Mutating a nanobody against a FimD/PapC C-terminal domain

The target is a FimD/PapC C-terminal domain-containing protein from Enterobacteriaceae.

Target sequence: TTQSVVPTRGAIVRANYAGNIDQRAFVHLKTASGQDVPYGAMVLLAGSSQAQQGIVSDAGMVYMSGLQQTGILNVQWGKSAAQQCNASFTLPAREGKAAGISQIETICR

Starting nanobody, numbered sequentially: QLQLVESGGGLVQAGGSMRLSCAASRNFELFIVGWHRQAPGKQRELVAKILGSYIKYADSVKGRFTISRDNTKNTVYLQMNSLKVEDTAVYYCAATHLLTFERYWGQGTQVTVSS

Modelled complex:
């Protein structure tokens, strides 16, 4: 028996899996003291070999793309421990919709 | 490039209400948008800003002003209630792109609150 009939259907299924890791979000980053993370802070998606990057704009807000449902953001605006922190996130579930941008707030510790 | 046009300003009695509009020339979903004001002899100050469901107000306007956004109309609104003489200022719309950090300003609209 050959696998040729199966690869067409498998390819479609694998394409659906690939879509689950391309989520977008506006993330409001606050420090543990309740202050907004500073303008210009670099934000990286933890565990990525091709670091997903964002730069914090006004009001502690950063736009991130290429996200999975959960993860950790590494945040840095200087070299000292007080100028770095990590923020875990969980995005709302999607039911096959790819167009929306999630809005989340998280504490960066 | 983004153009911002404010409207809705004018003369209003203290205690009254007024709504300002800021129309953007194209989709502004990736912009944080806000209202600033400049009273005579004073520096320009933030009044309110919005991105998605995130909203921030200056302490002086909390409870009296409401910012809202309609991305389908590319418009941001400022509902101003319980107006005071101290609210007299030119009100400016500003937008900052979250990826490029480019900032755009409108020309401003005068709000005058009479006692």
């Amino acid at each position: 028996t050959t696998q040729s009939v199966v690869p067409t259907r498998g390819a479609i299924v694998r394409a659906n899996y690939a879509g689950n890791i391309d989520q977008r979000a506006f993330v409001h980053l606050k420090t543990a003291s309740g202050q907004d993370v500073p303008y210009g802070a670099m934000v990286l998606l933890a565990g990525s070999s091709q670091a997903q990057q964002g730069i914090v704009s006004d009001a502690g807000m950063v736009y991130m793309s290429g996200l999975q449902q959960t993860g950790i953001l590494n945040v840095q605006w200087g070299k000292s421990a007080a100028q770095q922190c990590n923020a875990s996130f969980t995005l709302p579930a999607r039911e096959g919709k790819a167009a929306g941008i999630s809005q989340i707030e998280t504490i960066c510790r | 490039q983004l153009q911002l046009v404010e409207s809705g300003g004018g003369l209003v009695q203290a205690g009254g209400s007024m709504r300002l509009s800021c129309a953007a020339s194209r989709n502004f979903e990736l912009f944080i948008v806000g209202w600033h004001r400049q009273a005579p002899g004073k520096q320009r100050e933030l009044v309110a800003k919005i991105l998605g469901s995130y909203i921030k107000y200056a302490d002086s306007v909390k409870g009296r002003f409401t910012i809202s956004r309609d991305n389908t109309k590319n418009t941001v609104y400022l509902q101003m209630n319980s107006l005071k003489v101290e609210d007299t200022a030119v009100y400016y719309c500003a937008a900052t792109h979250l990826l490029t950090f480019e900032r755009y300003w409108g020309q401003g609209t005068q709000v005058t609150v009479s006692s």

All structures and effects on binding here are a prediction model's educated guesses, not measurements.

Binder L30 rests against target F26 and Y63, G52 grazes target Q103, and F101 covers target Y39, I55, V56 and S57. What do L30P, G52D and F101Y do together?

Prediction: The mutant is expected to be a far weaker binder, so the starting design remains the current lead. The mutant cannot be placed reliably on the target, leaving no contacts to explain the loss.

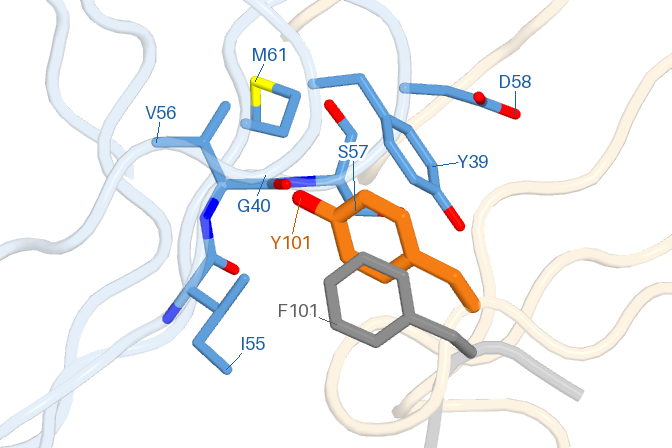
F101Y, overlaid on the earlier design's pose, with the old side chain gray, the new one orange, and target residues including Y39, I55 and S57 blue. Throughout, dashed lines are the polar contacts of just the one model drawn; some don't hold up in repeat predictions, and the text doesn't count them.

Binder L51 touches target F26 and M61, Y54 meets target H28, A59 and M61, and L99 leans on target Y63. How does a mutant with L51V, Y54V and L99F fare?

Prediction: It underperforms badly in silico and is dropped. Its position is uncertain, but the smaller valines may cover too little of the nonpolar surface around target M61.

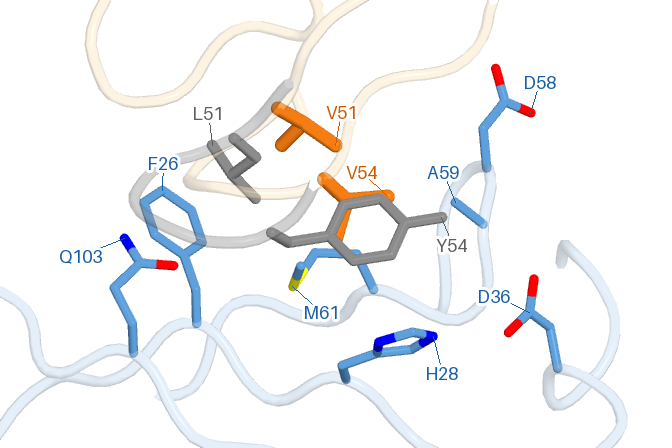
Y54V and L51V, with target F26, H28, A59 and M61.

What if L30F, L51Y and L99T replace binder leucines that meet target F26, M61 and Y63?

Prediction: The current lead stays, as predicted affinity decreases sharply. No dependable binding mode emerges, and the mutations cannot be judged separately.

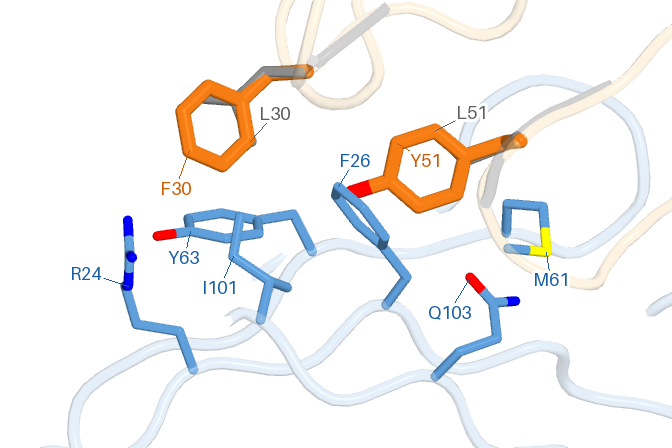
L51Y and L30F, overlaid on the earlier design's pose, with target F26, M61 and Y63.

Binder K56 has no consistent partner, while L99 lies against target Y63. What follows from K56R and L99K?

Prediction: The pair is predicted to be harmless but brings no gain, and is not kept. R56 brushes target H28 and D36. K99 still meets target Y63, probably because lysine's hydrocarbon stem can stand in for leucine.

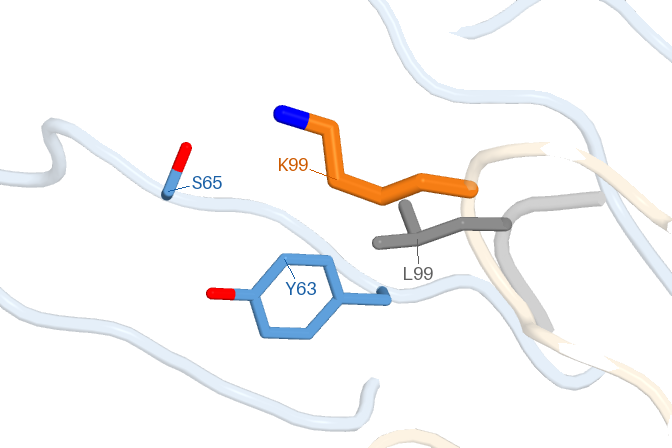
L99K, with target Y63 and S65.

Binder E29 sits against target I101, L30 against target F26 and Y63, and L99 against that same Y63. What happens with E29Y, L30E and L99V?

Prediction: These mutations are expected to reduce affinity greatly and are discarded. The modelled complex is too uncertain to read, though a charge at position 30 would plausibly be unwelcome between two aromatic rings.

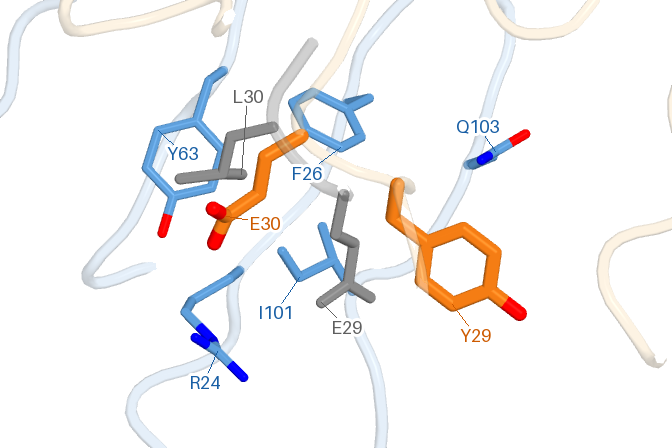
E29Y and L30E, with target F26, Y63 and I101.

In the binder's CDR3, T96 just reaches target S57, and F101 spans target Y39 and I55 to S57. What is the effect of T96Q with F101L?

Prediction: This mutant outperforms in silico and becomes the current lead. Q96 hydrogen-bonds to target Y39, and L101 retains target Y39, I55 and S57. The backbone of binder L51 and S53 also gains hydrogen bonds to target Q103. Glutamine's reach or leucine's fit could be responsible.

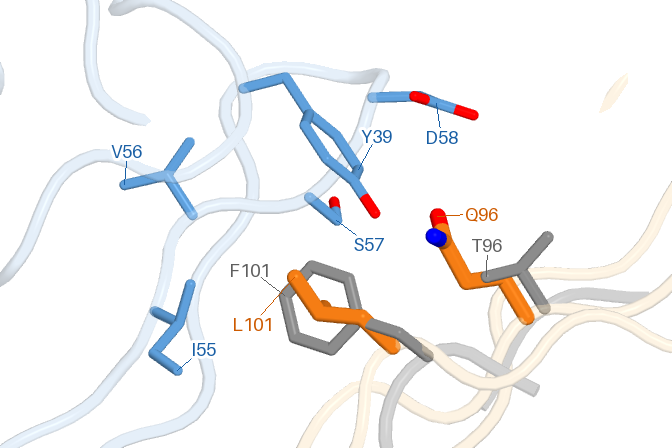
F101L and T96Q, with target Y39, I55 and S57.

Binder Y54 lies across target H28, A59 and M61, and Q96 now bonds to target Y39. How do Y54I and Q96N compare?

Prediction: Predicted affinity decreases steeply, and neither is kept. I54 loses target A59, and N96, probably too short, forms no hydrogen bond to target Y39. A new salt bridge between binder K49 and target D58 apparently cannot compensate.

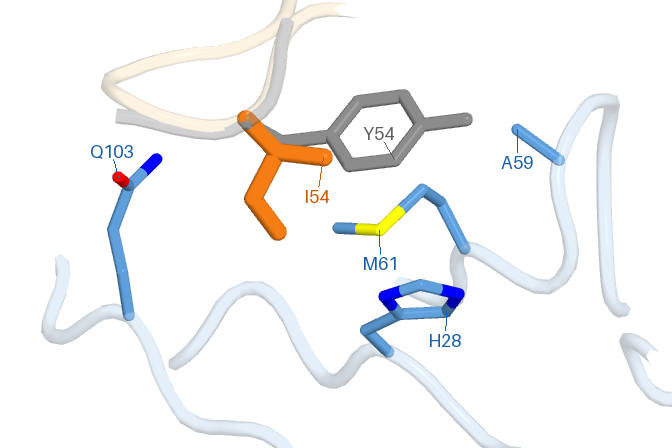
Y54I, with target H28, A59 and M61.

Starting from those same tyrosine and glutamine contacts, what do Y54N and Q96I bring?

Prediction: A much weaker binder is expected, so the current lead stands. N54 holds only target M61, and I96 rests on target D58 without the bond to target Y39. Losing the ring, the hydrogen bond or both could account for this.

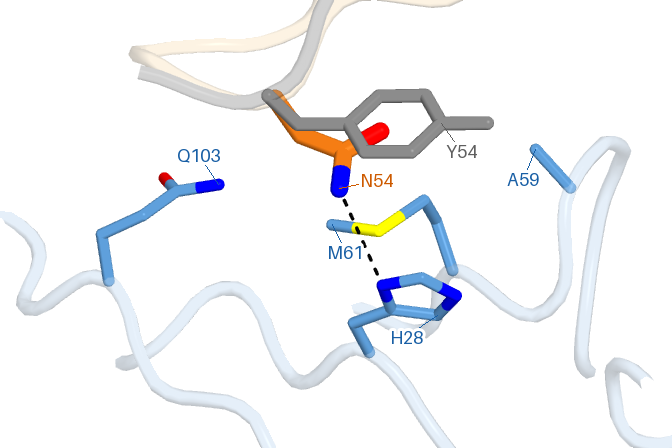
Y54N, with target H28, A59 and M61.

Binder K49, in CDR2, skims target D58 and A59, while L98, in CDR3, now sits on target F26 and M61. What comes of K49F and L98M?

Prediction: The pair is expected to enhance affinity, and both join the current lead. F49 settles against target D58 and A59, M98 stretches over target S57, M61, V62 and Y63, and binder Q96 adds a hydrogen bond to target S57. A broad ring and a flexible methionine may cover this surface more fully, though their shares are unknown.

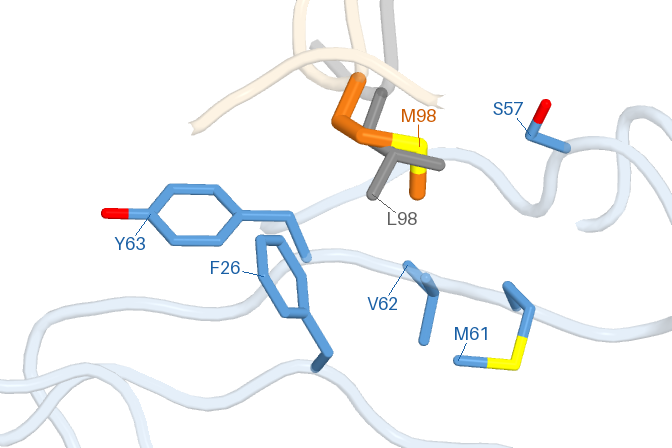
L98M, with target F26, S57, M61, V62 and Y63.

The backbone of binder S53 bonds to target Q103, and neighbouring Y54 covers target H28, A59 and M61. What if the mutations are S53R and Y54A?

Prediction: Together they are predicted to be harmful, and are left behind. R53 keeps the backbone bond and also leans on target Q103, but A54 reaches only target M61. The missing ring is the likelier cause.

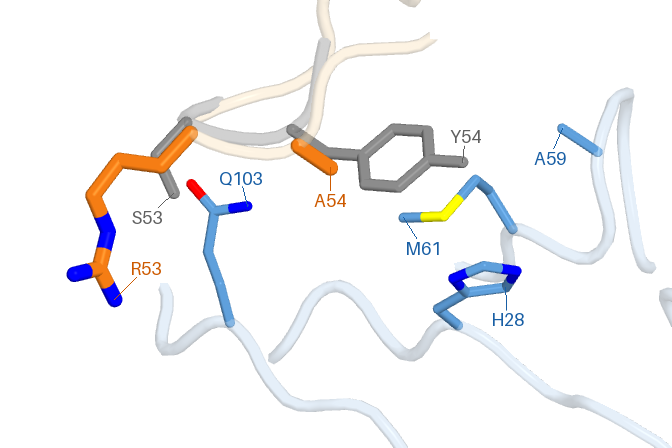
Y54A and S53R, with target H28, A59, M61 and Q103.

Binder F49 contacts target D58 and A59, and L51 contacts target F26 and M61. How does the design respond to F49L and L51Q?

Prediction: It underperforms the current lead by a wide margin in silico. L49 hardly reaches the ring's former partners, and binder Q96 and M98 lose their contacts with target S57. Q51 stays against target F26 and M61, where its polar amide is probably a poor match.

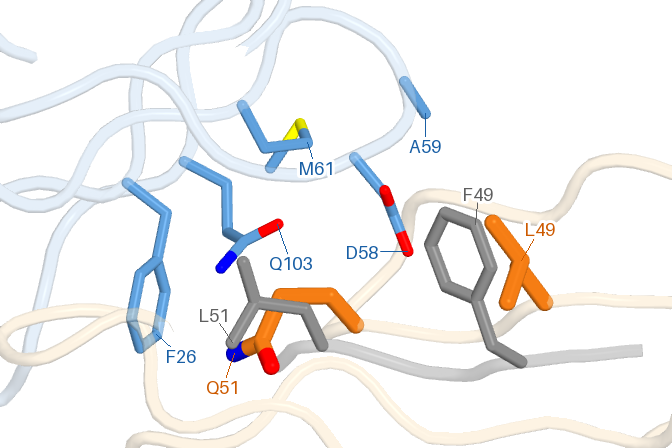
L51Q and F49L, with target F26, D58, A59 and M61.

Binder L30 nestles against target F26 and Y63, and G52 passes close to target F26 and Q103. What do L30F and G52D change?

Prediction: Affinity is expected to fall greatly, leaving the current lead in place. F30 meets target Y63 and I101 but leaves target F26, which D52 now presses against, and binder E29 loses target I101. The larger ring may fit badly, and a carboxylate is likely costly beside a nonpolar side chain.

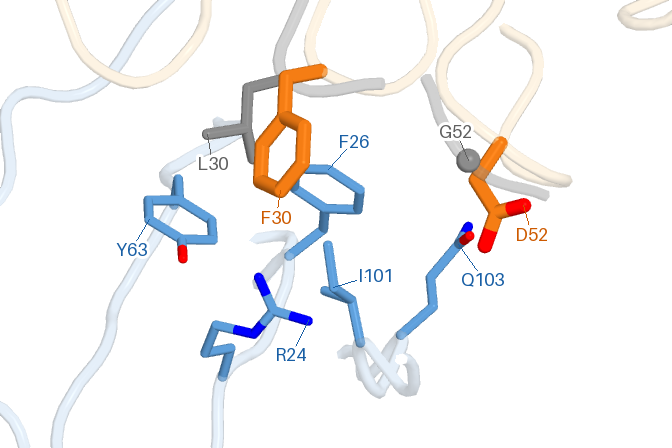
L30F and G52D, with target F26, Y63, I101 and Q103.

Binder L51 and Y54 together cover target F26, H28, A59 and M61, while binder R103 forms a salt bridge with target D58. What is the result of L51V, Y54F and R103S?

Prediction: The mutant is expected to be a weaker binder and is set aside. V51 and F54 keep the same partners, but S103 has none, and binder L30 slips off target F26. The lost salt bridge is a plausible cause, though the other two mutations may contribute.

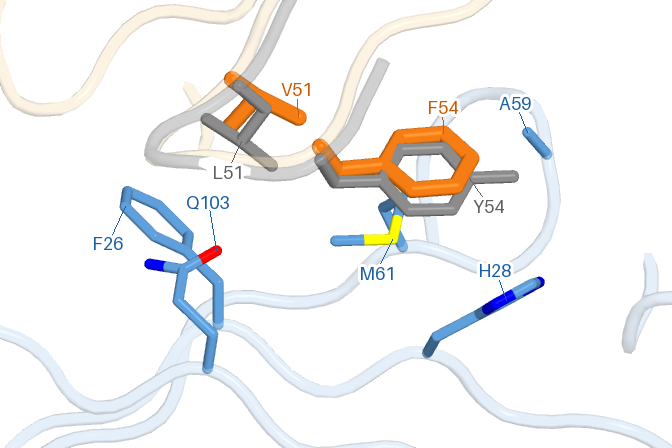
Y54F and L51V, with target F26, H28, A59 and M61.

Binder I32, in CDR1, now only grazes target S57 and D58, S53 bonds through its backbone to target Q103, and L99 touches target Y63. How do I32M, S53I and L99R perform?

Prediction: Predicted affinity increases, and all three enter the current lead. M32 reaches target D58 and M61, I53 adds side-chain contact with target Q103 while keeping the backbone bond, and R99 stays on target Y63. Binder M98 also picks up target F26. Fuller packing may explain the gain, but no single mutation can be credited.

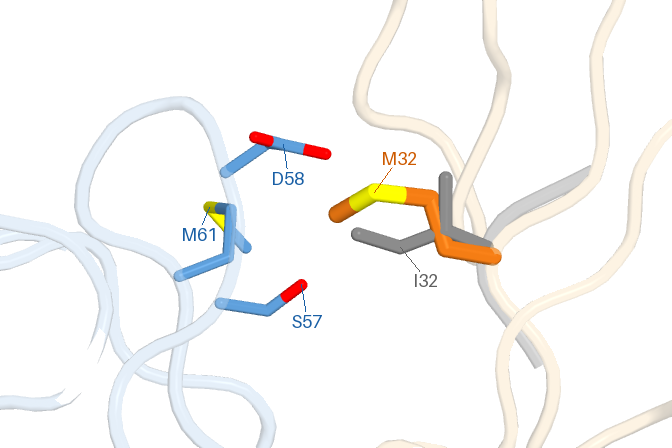
I32M, with target S57, D58 and M61.

Binder L30 now meets target F26, Y63 and I101, F49 meets target D58 and A59, and L51 meets target F26 and M61. Where do L30Y, F49N and L51I take the design?

Prediction: The set is predicted to be very harmful and is rejected. Y30 hydrogen-bonds to target R24 but gives up target F26, N49 only brushes target D58, and I51 keeps leucine's partners. Binder Q96 also loses its bond to target S57. The lost packing probably outweighs the new polar contacts, which include a salt bridge from binder K56 to target D36.

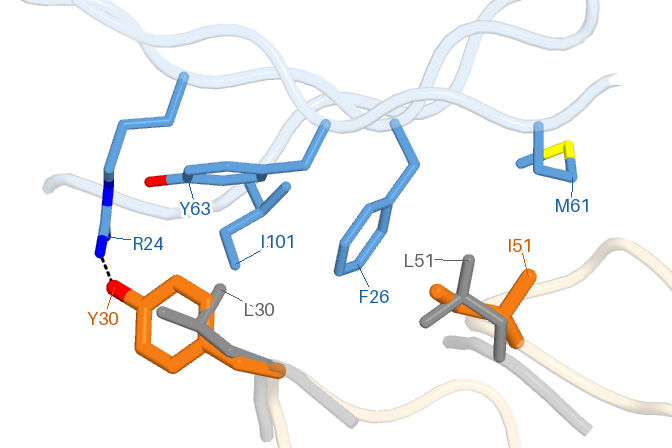
L30Y and L51I, with target R24, F26, M61, Y63 and I101.

Binder I53 engages target Q103 with both backbone and side chain, and Q96 hydrogen-bonds to target Y39 and S57. What do I53T and Q96I do?

Prediction: Predicted affinity is about unchanged, and the current lead is retained. T53 preserves the backbone bond, while I96 merely skims target S57 and D58. The glutamine's hydrogen bonds thus seem dispensable here, which points to Y54N as the likelier problem in its earlier pairing with Q96I.

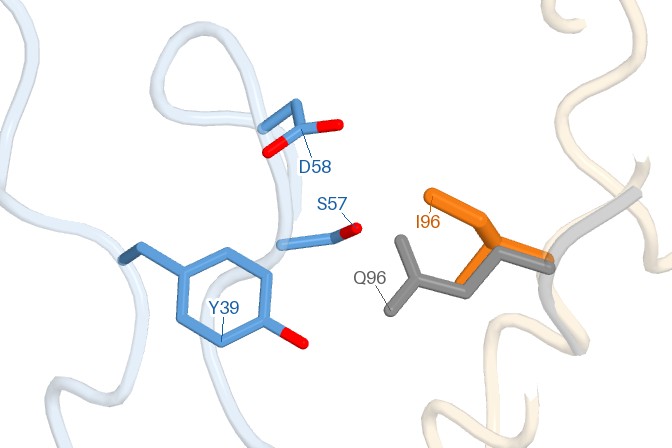
Q96I, with target Y39, S57 and D58.

The best design overall carries I32M, K49F, S53I, T96Q, L98M, L99R and F101L. It is expected to be a far stronger binder than the starting nanobody, and its interface is modelled with confidence.

Final nanobody: QLQLVESGGGLVQAGGSMRLSCAASRNFELFMVGWHRQAPGKQRELVAFILGIYIKYADSVKGRFTISRDNTKNTVYLQMNSLKVEDTAVYYCAAQHMRTLERYWGQGTQVTVSS

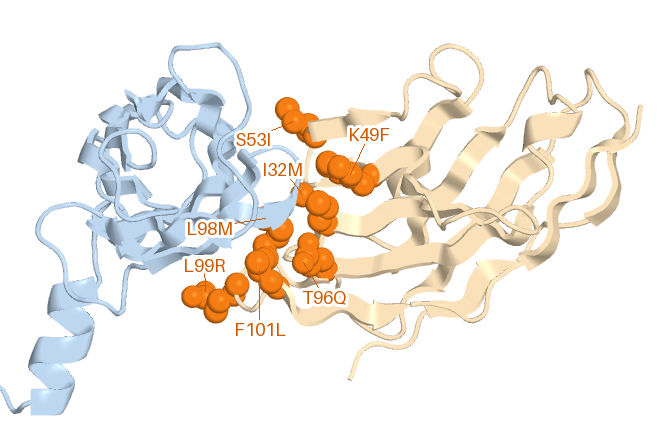
The whole final complex, with the target pale blue, the binder pale orange, and side chains that differ from the start as orange spheres.

The predictions favor a binder that covers target F26, M61 and Y63 with medium-sized nonpolar side chains: leucines at binder positions 30 and 51, and methionines at 32 and 98. Beside these they favor aromatic rings, with binder F49 on target D58 and A59, and binder Y54 on target H28, A59 and M61. Binder L101 covers target Y39 and I55, and binder R103 pairs with target D58. Because the mutations come in groups, each preference is an inference.

Other binder positions look more forgiving. Position 53 bonds to target Q103 through its backbone with every side chain tried, and position 99 reaches target Y63 with leucine, lysine or arginine. Glutamine at 96 offers hydrogen bonds to target Y39 and S57 but appears replaceable.

The predictions disfavor mutants with proline, a charge or a ring at binder position 30, aspartate in place of G52, replacements for L51, or loss of the rings at 49 and 54. An added salt bridge does not appear to make up for disturbed nonpolar packing.